Engineer: This site on a putative pterin-4-alpha-carbinolamine dehydratase from Chlorobiales mixes polar and greasy side chains along a helix and a nearby strand. How does a nanobody satisfy both kinds?

The target is: MKTPLLSDSEIQQQLASLNGWTINGTVLEKKFSFVYKQGEPSPFMRGLFLVERIASLAEAADHHPDITLTYPAVTVQLTTHDSGGLTEKDFALAKRIDLIG

The starting nanobody is: QVQLQESGGGLVQPGGSLRLSCAASGLEFVIVSMGWFRQAPGKEREFVAMIYWSDGKIDYADSVKGRFTISRDNGKNTVYLQMDSLKPEDTAVYYCAAILDYTGDSDKRQYTNSWGQGTQVTVSS

Analyst: Every structure and binding change here is computed, and none is measured. Numbering is sequential along each chain, not an antibody scheme. Swaps are always in the nanobody, and their contact partners belong to the target. Each variant is compared with the parent, the best design so far.

Engineer: How does Tyr52Val/Ile99Thr/Arg109Lys/Gln110Thr affect binding? Tyr52 hydrogen-bonds to target Ser9's backbone, Ile99 rests against the helix, Arg109 salt-bridges Asp8, and Gln110 grazes the strand.

Analyst: Predicted binding suffers badly. No reliable complex emerges, perhaps because several contacts are disturbed together.

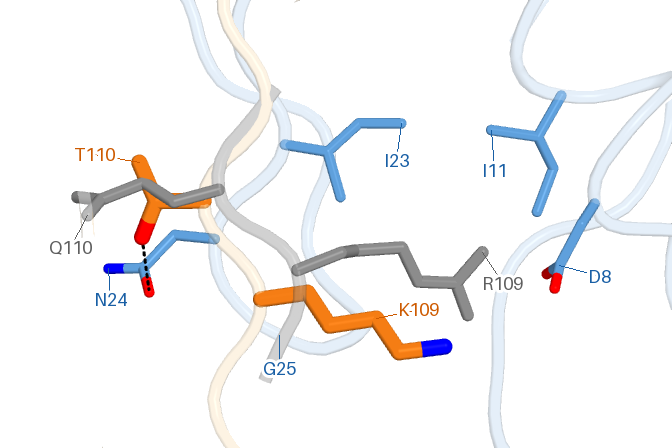
Arg109Lys/Gln110Thr near target Asp8, Ile23 and Asn24, with old side chains gray, new ones orange and target residues blue. Dashes in these pictures mark polar contacts in a single prediction; only those that persist from model to model count as bonds in the text.

Engineer: How does Ser33Thr/Tyr52Asp compare? Ser33 hydrogen-bonds to target Gln12, which Tyr52 also leans on.

Analyst: It is predicted to fall far short, with no dependable pose. Aspartate may be a poor substitute for a ring lying against the helix.

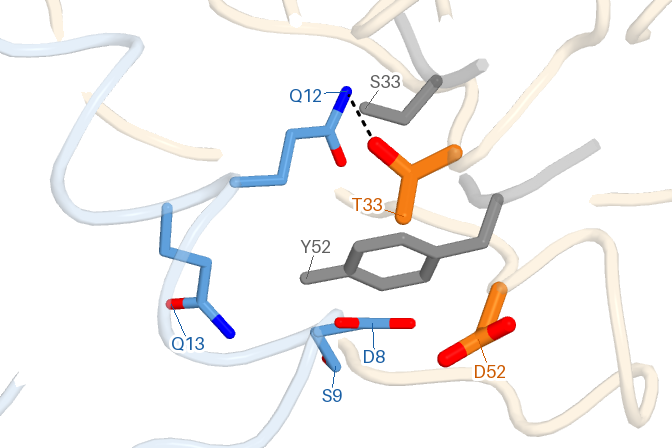
Ser33Thr/Tyr52Asp near target Ser9 and Gln12.

Engineer: How would you classify Ile99Leu/Tyr111His? Ile99 contacts target Gln12, Leu15 and Ala16. Tyr111 hydrogen-bonds to Asp8, touches Gln12 and pairs backbones with Ile23.

Analyst: Strongly detrimental to computed affinity. The placement is uncertain, though altered shape and added polarity could disrupt packing between helix and strand.

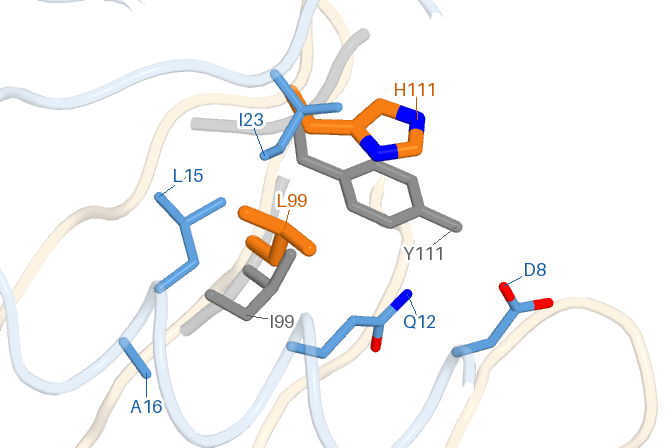
Ile99Leu/Tyr111His near target Asp8, Leu15 and Ile23.

Engineer: What about Arg109Val/Tyr111Phe? Both original side chains bond to target Asp8.

Analyst: Modelled binding drops steeply, and no trustworthy pose appears. Neither replacement can hydrogen-bond to that carboxylate, which may leave it unpartnered.

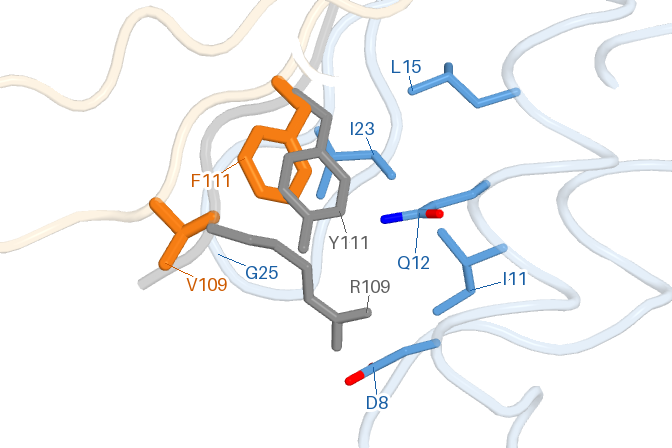
Arg109Val/Tyr111Phe near target Asp8 and Ile23.

Engineer: Where does Tyr111Leu/Asn113Val stand? Tyr111 spans target Asp8, Gln12 and Ile23, while Asn113 hydrogen-bonds to the backbones of Leu15 and Leu18.

Analyst: It exceeds the parent in predicted binding and replaces it. Leu111 keeps the packing and backbone pairing with Ile23, Val113 sits on Leu15 and Ala16, and nanobody Arg45 gains a hydrogen bond to Asn19. The old side-chain hydrogen bonds disappear, so this patch may prefer nonpolar partners, though neither swap is isolated.

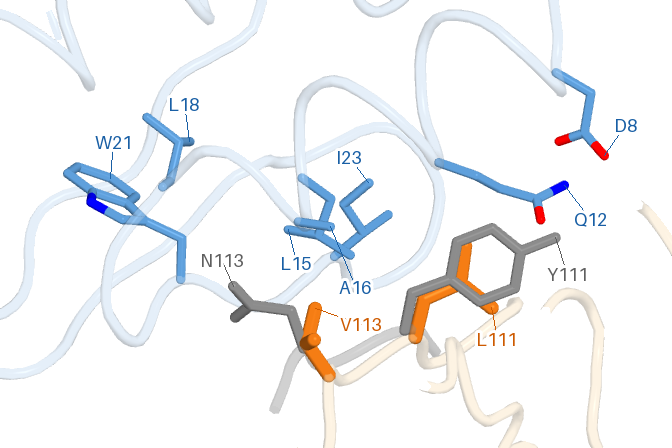
Tyr111Leu/Asn113Val near target Leu15, Ala16 and Ile23.

Engineer: How does Met50Phe/Tyr52Gln/Asp59Glu/Arg109Leu rate? Met50 touches target Gln13, Tyr52 covers Ser9 and Gln12, Asp59 skims the helix, and Arg109 pairs with Asp8.

Analyst: Highly detrimental, in the prediction. Phe50 shifts to Gln12, Gln52 hydrogen-bonds to it, and Glu59 bonds to Ser9 and Gln13. These apparently cannot repay losing the salt bridge, the tyrosine's packing and nanobody Lys57's bond to Ser9.

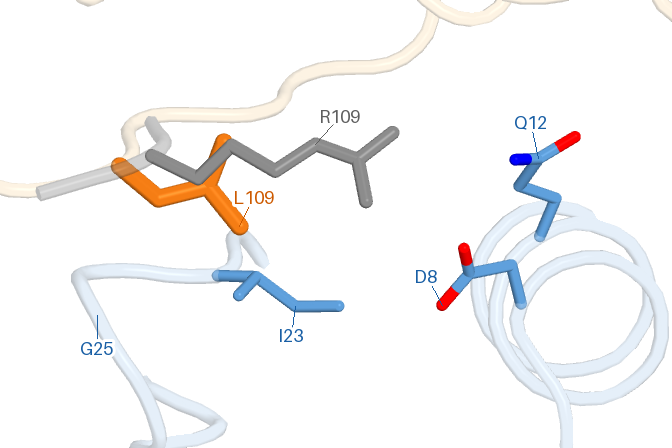
Arg109Leu near target Asp8 and Gly25.

Engineer: What does Ser33Thr/Tyr52Asp/Lys57Tyr/Thr112Ser do? The first three positions hydrogen-bond to target Gln12 or Ser9, and Thr112 lies against Thr22.

Analyst: Binding is expected to suffer severely, and no pose is convincing. It repeats an earlier losing pair, so the additional swaps cannot be judged.

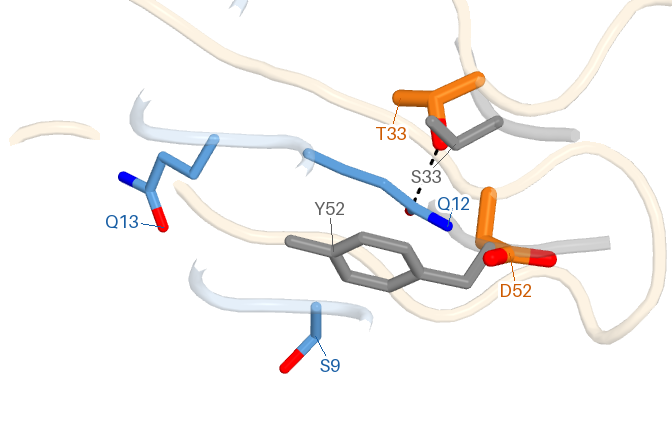
Ser33Thr/Tyr52Asp near target Ser9, Gln12 and Gln13.

Engineer: How does Asp59Leu/Ile99Thr measure up? Asp59 brushes target Ser9 and Gln13, and Ile99 now contacts just Gln12.

Analyst: It falls far below the parent in the model, without a settled pose. Possibly position 99 dislikes a hydroxyl, or leucine is misplaced beside polar residues.

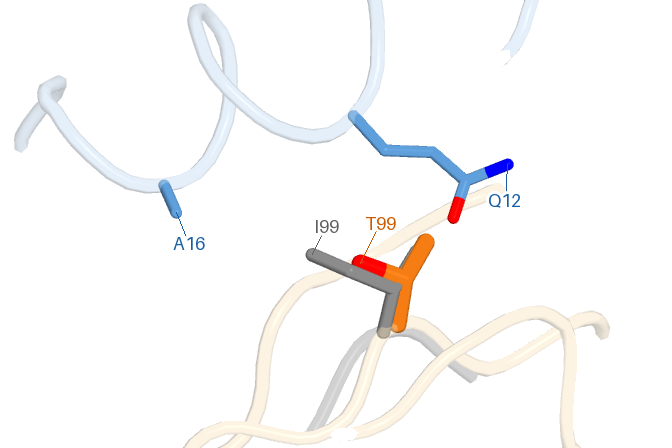
Ile99Thr near target Gln12 and Ala16.

Engineer: How do you class Leu111His/Thr112Lys? These positions lie along target Ile23 and Thr22.

Analyst: Very detrimental to predicted affinity, with no credible complex. Histidine and lysine may fit poorly where the two backbones run close together.

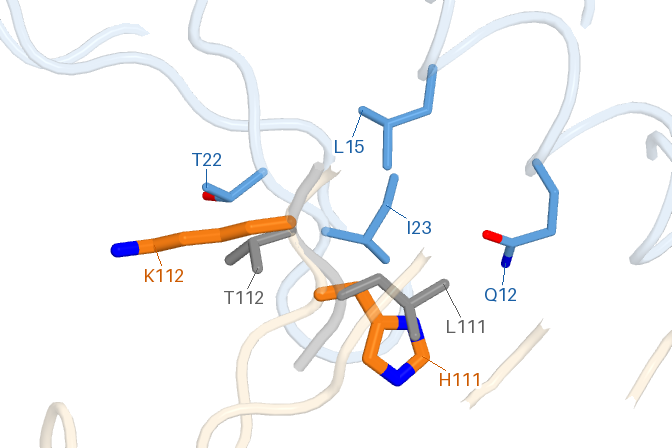
Leu111His/Thr112Lys near target Thr22 and Ile23.

Engineer: What follows from Ile99Val/Gln110Arg? Ile99 meets target Gln12, and Gln110 scarcely reaches Ile23 and Asn24.

Analyst: Predicted binding improves, making this the parent. Val99 still touches Gln12, Arg110 remains peripheral, and nanobody Met50 adds contact with Gln12. A smaller nonpolar residue may let the helix settle, but the contacts explain little.

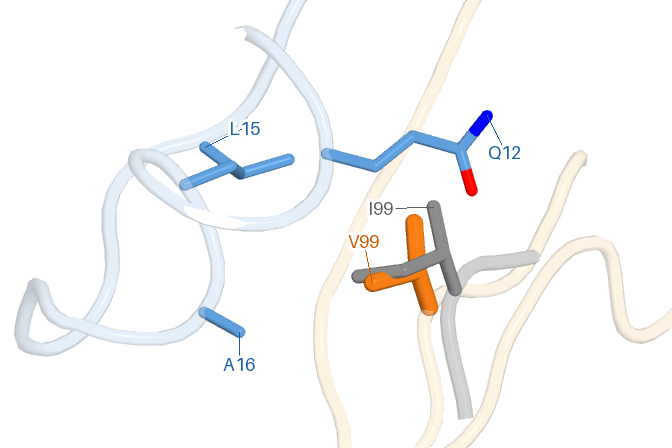
Ile99Val near target Gln12, Leu15 and Ala16.

Engineer: How does Gly104Leu/Val113Asn compare? Gly104 has no regular partner, and Val113 covers target Leu15 and Ala16.

Analyst: Its computed binding falls far short. Leu104 finds no lasting contact, Asn113 restores its hydrogen bonds to the target backbone, and nanobody Trp115 shifts from Ala16 toward Ser17 and Leu18. Those bonds may not repay the cost of stripping water from an amide.

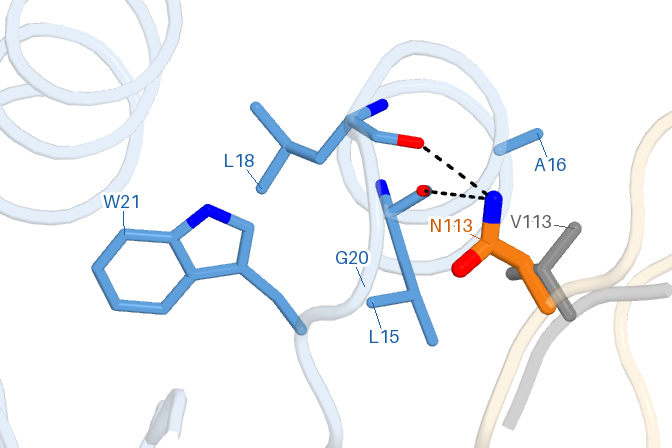
Val113Asn near target Leu15, Ala16 and Leu18.

Engineer: Which way does Val32Leu/Met50Tyr/Tyr52Thr/Leu111Val go? The first three all touch target Gln12, and Leu111 touches Ile23.

Analyst: It is predicted to be sharply detrimental, and the pose is unresolved. Reshaping so much of Gln12's surroundings plausibly spoils the fit.

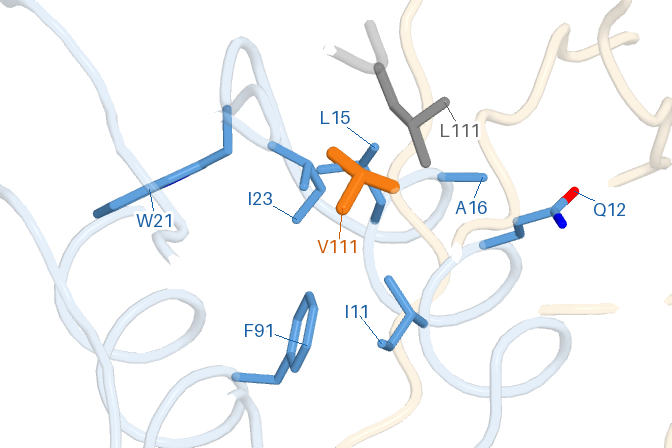
Leu111Val, overlaid on the parent's pose, near target Leu15 and Ile23.

Engineer: What is the effect of Asp101Glu/Gly104Leu/Asp107Gly/Lys108Thr? Only Lys108 has a consistent contact, with target Gly25.

Analyst: Modelled binding improves, and this becomes the parent. Thr108 and nanobody Arg110 now lie against Asn24, Leu104 grazes it, and Glu101 and Gly107 lack steady partners. The CDR3 loop may fit the strand's end better. Leu104 is tolerated here, which casts suspicion on Asn113 for the earlier loss.

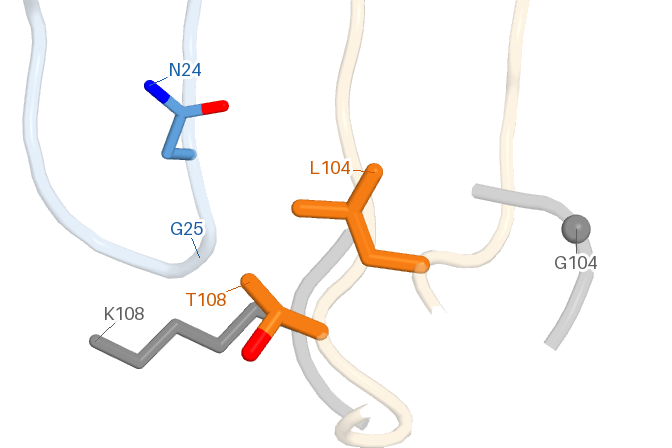
Gly104Leu/Lys108Thr near target Asn24 and Gly25.

Engineer: Where does Ser33Thr/Arg109Leu land? Ser33 bonds to target Gln12, while Arg109 holds Asp8 and pairs backbones with Gly25.

Analyst: Far short of the parent in predicted binding, with no reliable placement. Leucine cannot form the salt bridge, and threonine's methyl may crowd Gln12.

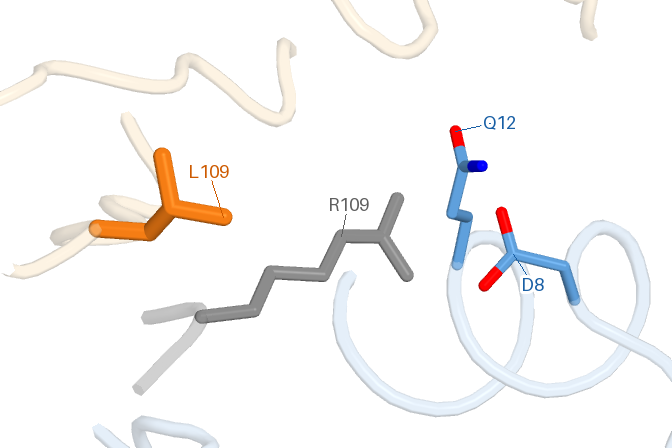
Arg109Leu, overlaid on the parent's pose, near target Asp8 and Gln12.

Engineer: How does Arg110Ser/Val113Ile rate? Arg110 rests on target Asn24, and Val113 on Leu15 and Ala16.

Analyst: Heavily detrimental to computed affinity. Ser110 hydrogen-bonds to Asn24 and nanobody Leu104 settles against it, but Ile113 loses Leu15 and nanobody Met50 loses Gln12. Isoleucine's extra bulk may displace the helix.

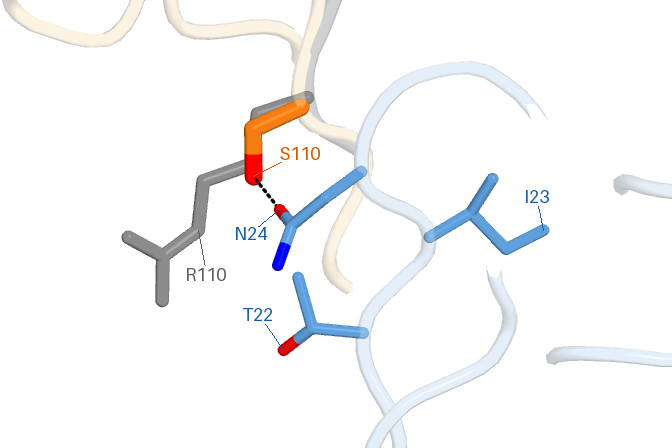
Arg110Ser near target Thr22, Ile23 and Asn24.

Engineer: What happens with Tyr52Leu/Lys57Ser? Both originals hydrogen-bond to target Ser9, and Tyr52 also touches Gln12.

Analyst: Predicted binding suffers, though less drastically than in the other losses. Leu52 keeps only packing on Ser9, and Ser57 has no stable contact. Losing both hydrogen bonds probably contributes.

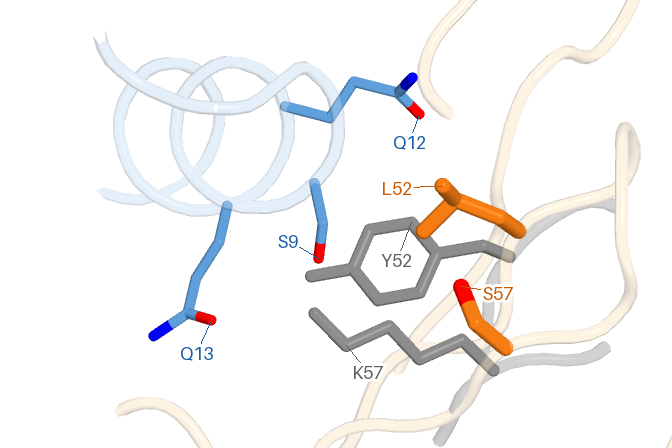
Tyr52Leu/Lys57Ser near target Ser9 and Gln12.

Engineer: How does Val32Thr/Tyr52Asp/Leu111Ser/Val113Ile compare? The originals cover target Ser9, Gln12, Leu15, Ala16 and Ile23.

Analyst: It is expected to fall far short, and no firm pose appears. Three packing residues turn more polar, which likely undermines the fit.

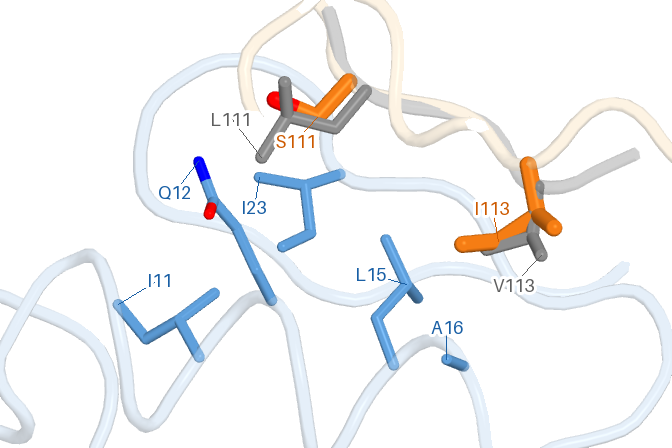
Leu111Ser/Val113Ile near target Leu15, Ala16 and Ile23.

Engineer: How would you classify Tyr52Phe/Val113Ile? Tyr52 bonds to target Ser9's backbone, and Val113 touches Leu15 and Ala16.

Analyst: Strongly detrimental to predicted affinity. Phe52 preserves the packing but lacks the hydrogen bond, and Ile113 again misses Leu15. Nanobody Phe37 loses Ser17, and Met50 loses Gln12. Either the missing hydroxyl or the added bulk could be responsible.

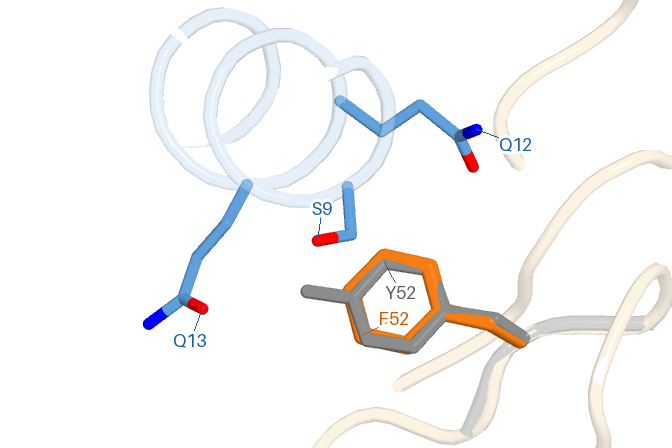
Tyr52Phe near target Ser9, Gln12 and Gln13.

Engineer: Which design is best overall?

Analyst: The one carrying Ile99Val/Asp101Glu/Gly104Leu/Asp107Gly/Lys108Thr/Gln110Arg/Tyr111Leu/Asn113Val, all in CDR3. It is predicted to bind far better than the start, with a confidently modelled interface.

Its sequence is: QVQLQESGGGLVQPGGSLRLSCAASGLEFVIVSMGWFRQAPGKEREFVAMIYWSDGKIDYADSVKGRFTISRDNGKNTVYLQMDSLKPEDTAVYYCAAVLEYTLDSGTRRLTVSWGQGTQVTVSS

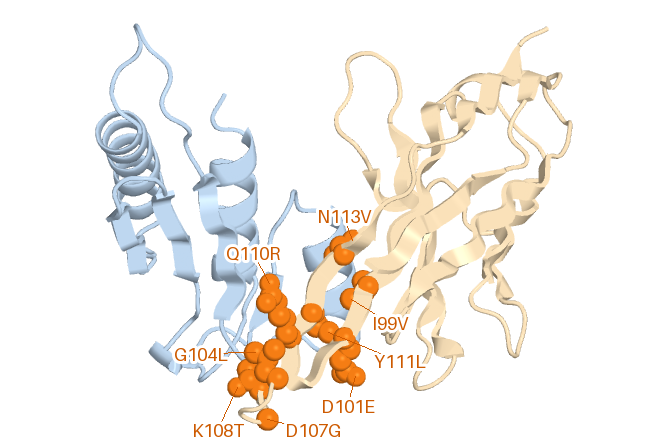
The final complex, with the target pale blue, the nanobody pale orange and the changed side chains as orange spheres.

Engineer: So what does this target want from a binder?

Analyst: The predictions favor keeping polar anchors on the helix: nanobody Arg109 to Asp8, Tyr52 and Lys57 to Ser9, and Ser33 to Gln12. Val32, Met50 and Val99 pack around Gln12. The framework, unchanged throughout, contributes Phe37, Phe47 and Trp115 against the helix, Arg45 bonding to target backbone, and Glu44 pairing with Lys95.

They also favor modest aliphatic side chains on the greasy patch, with Leu111 on target Ile23 and Val113 on Leu15 and Ala16. Nanobody positions 109 and 111 pair backbones with Gly25 and Ile23, while Thr108 and Arg110 flank Asn24.

They disfavor replacing Ser33, Tyr52 or Arg109, putting histidine or serine at 111, and using asparagine or isoleucine at 113. Every variant combines swaps, so these single-position preferences remain inferences. Across them, adding hydrogen bonds at the expense of close packing tends to lower predicted binding.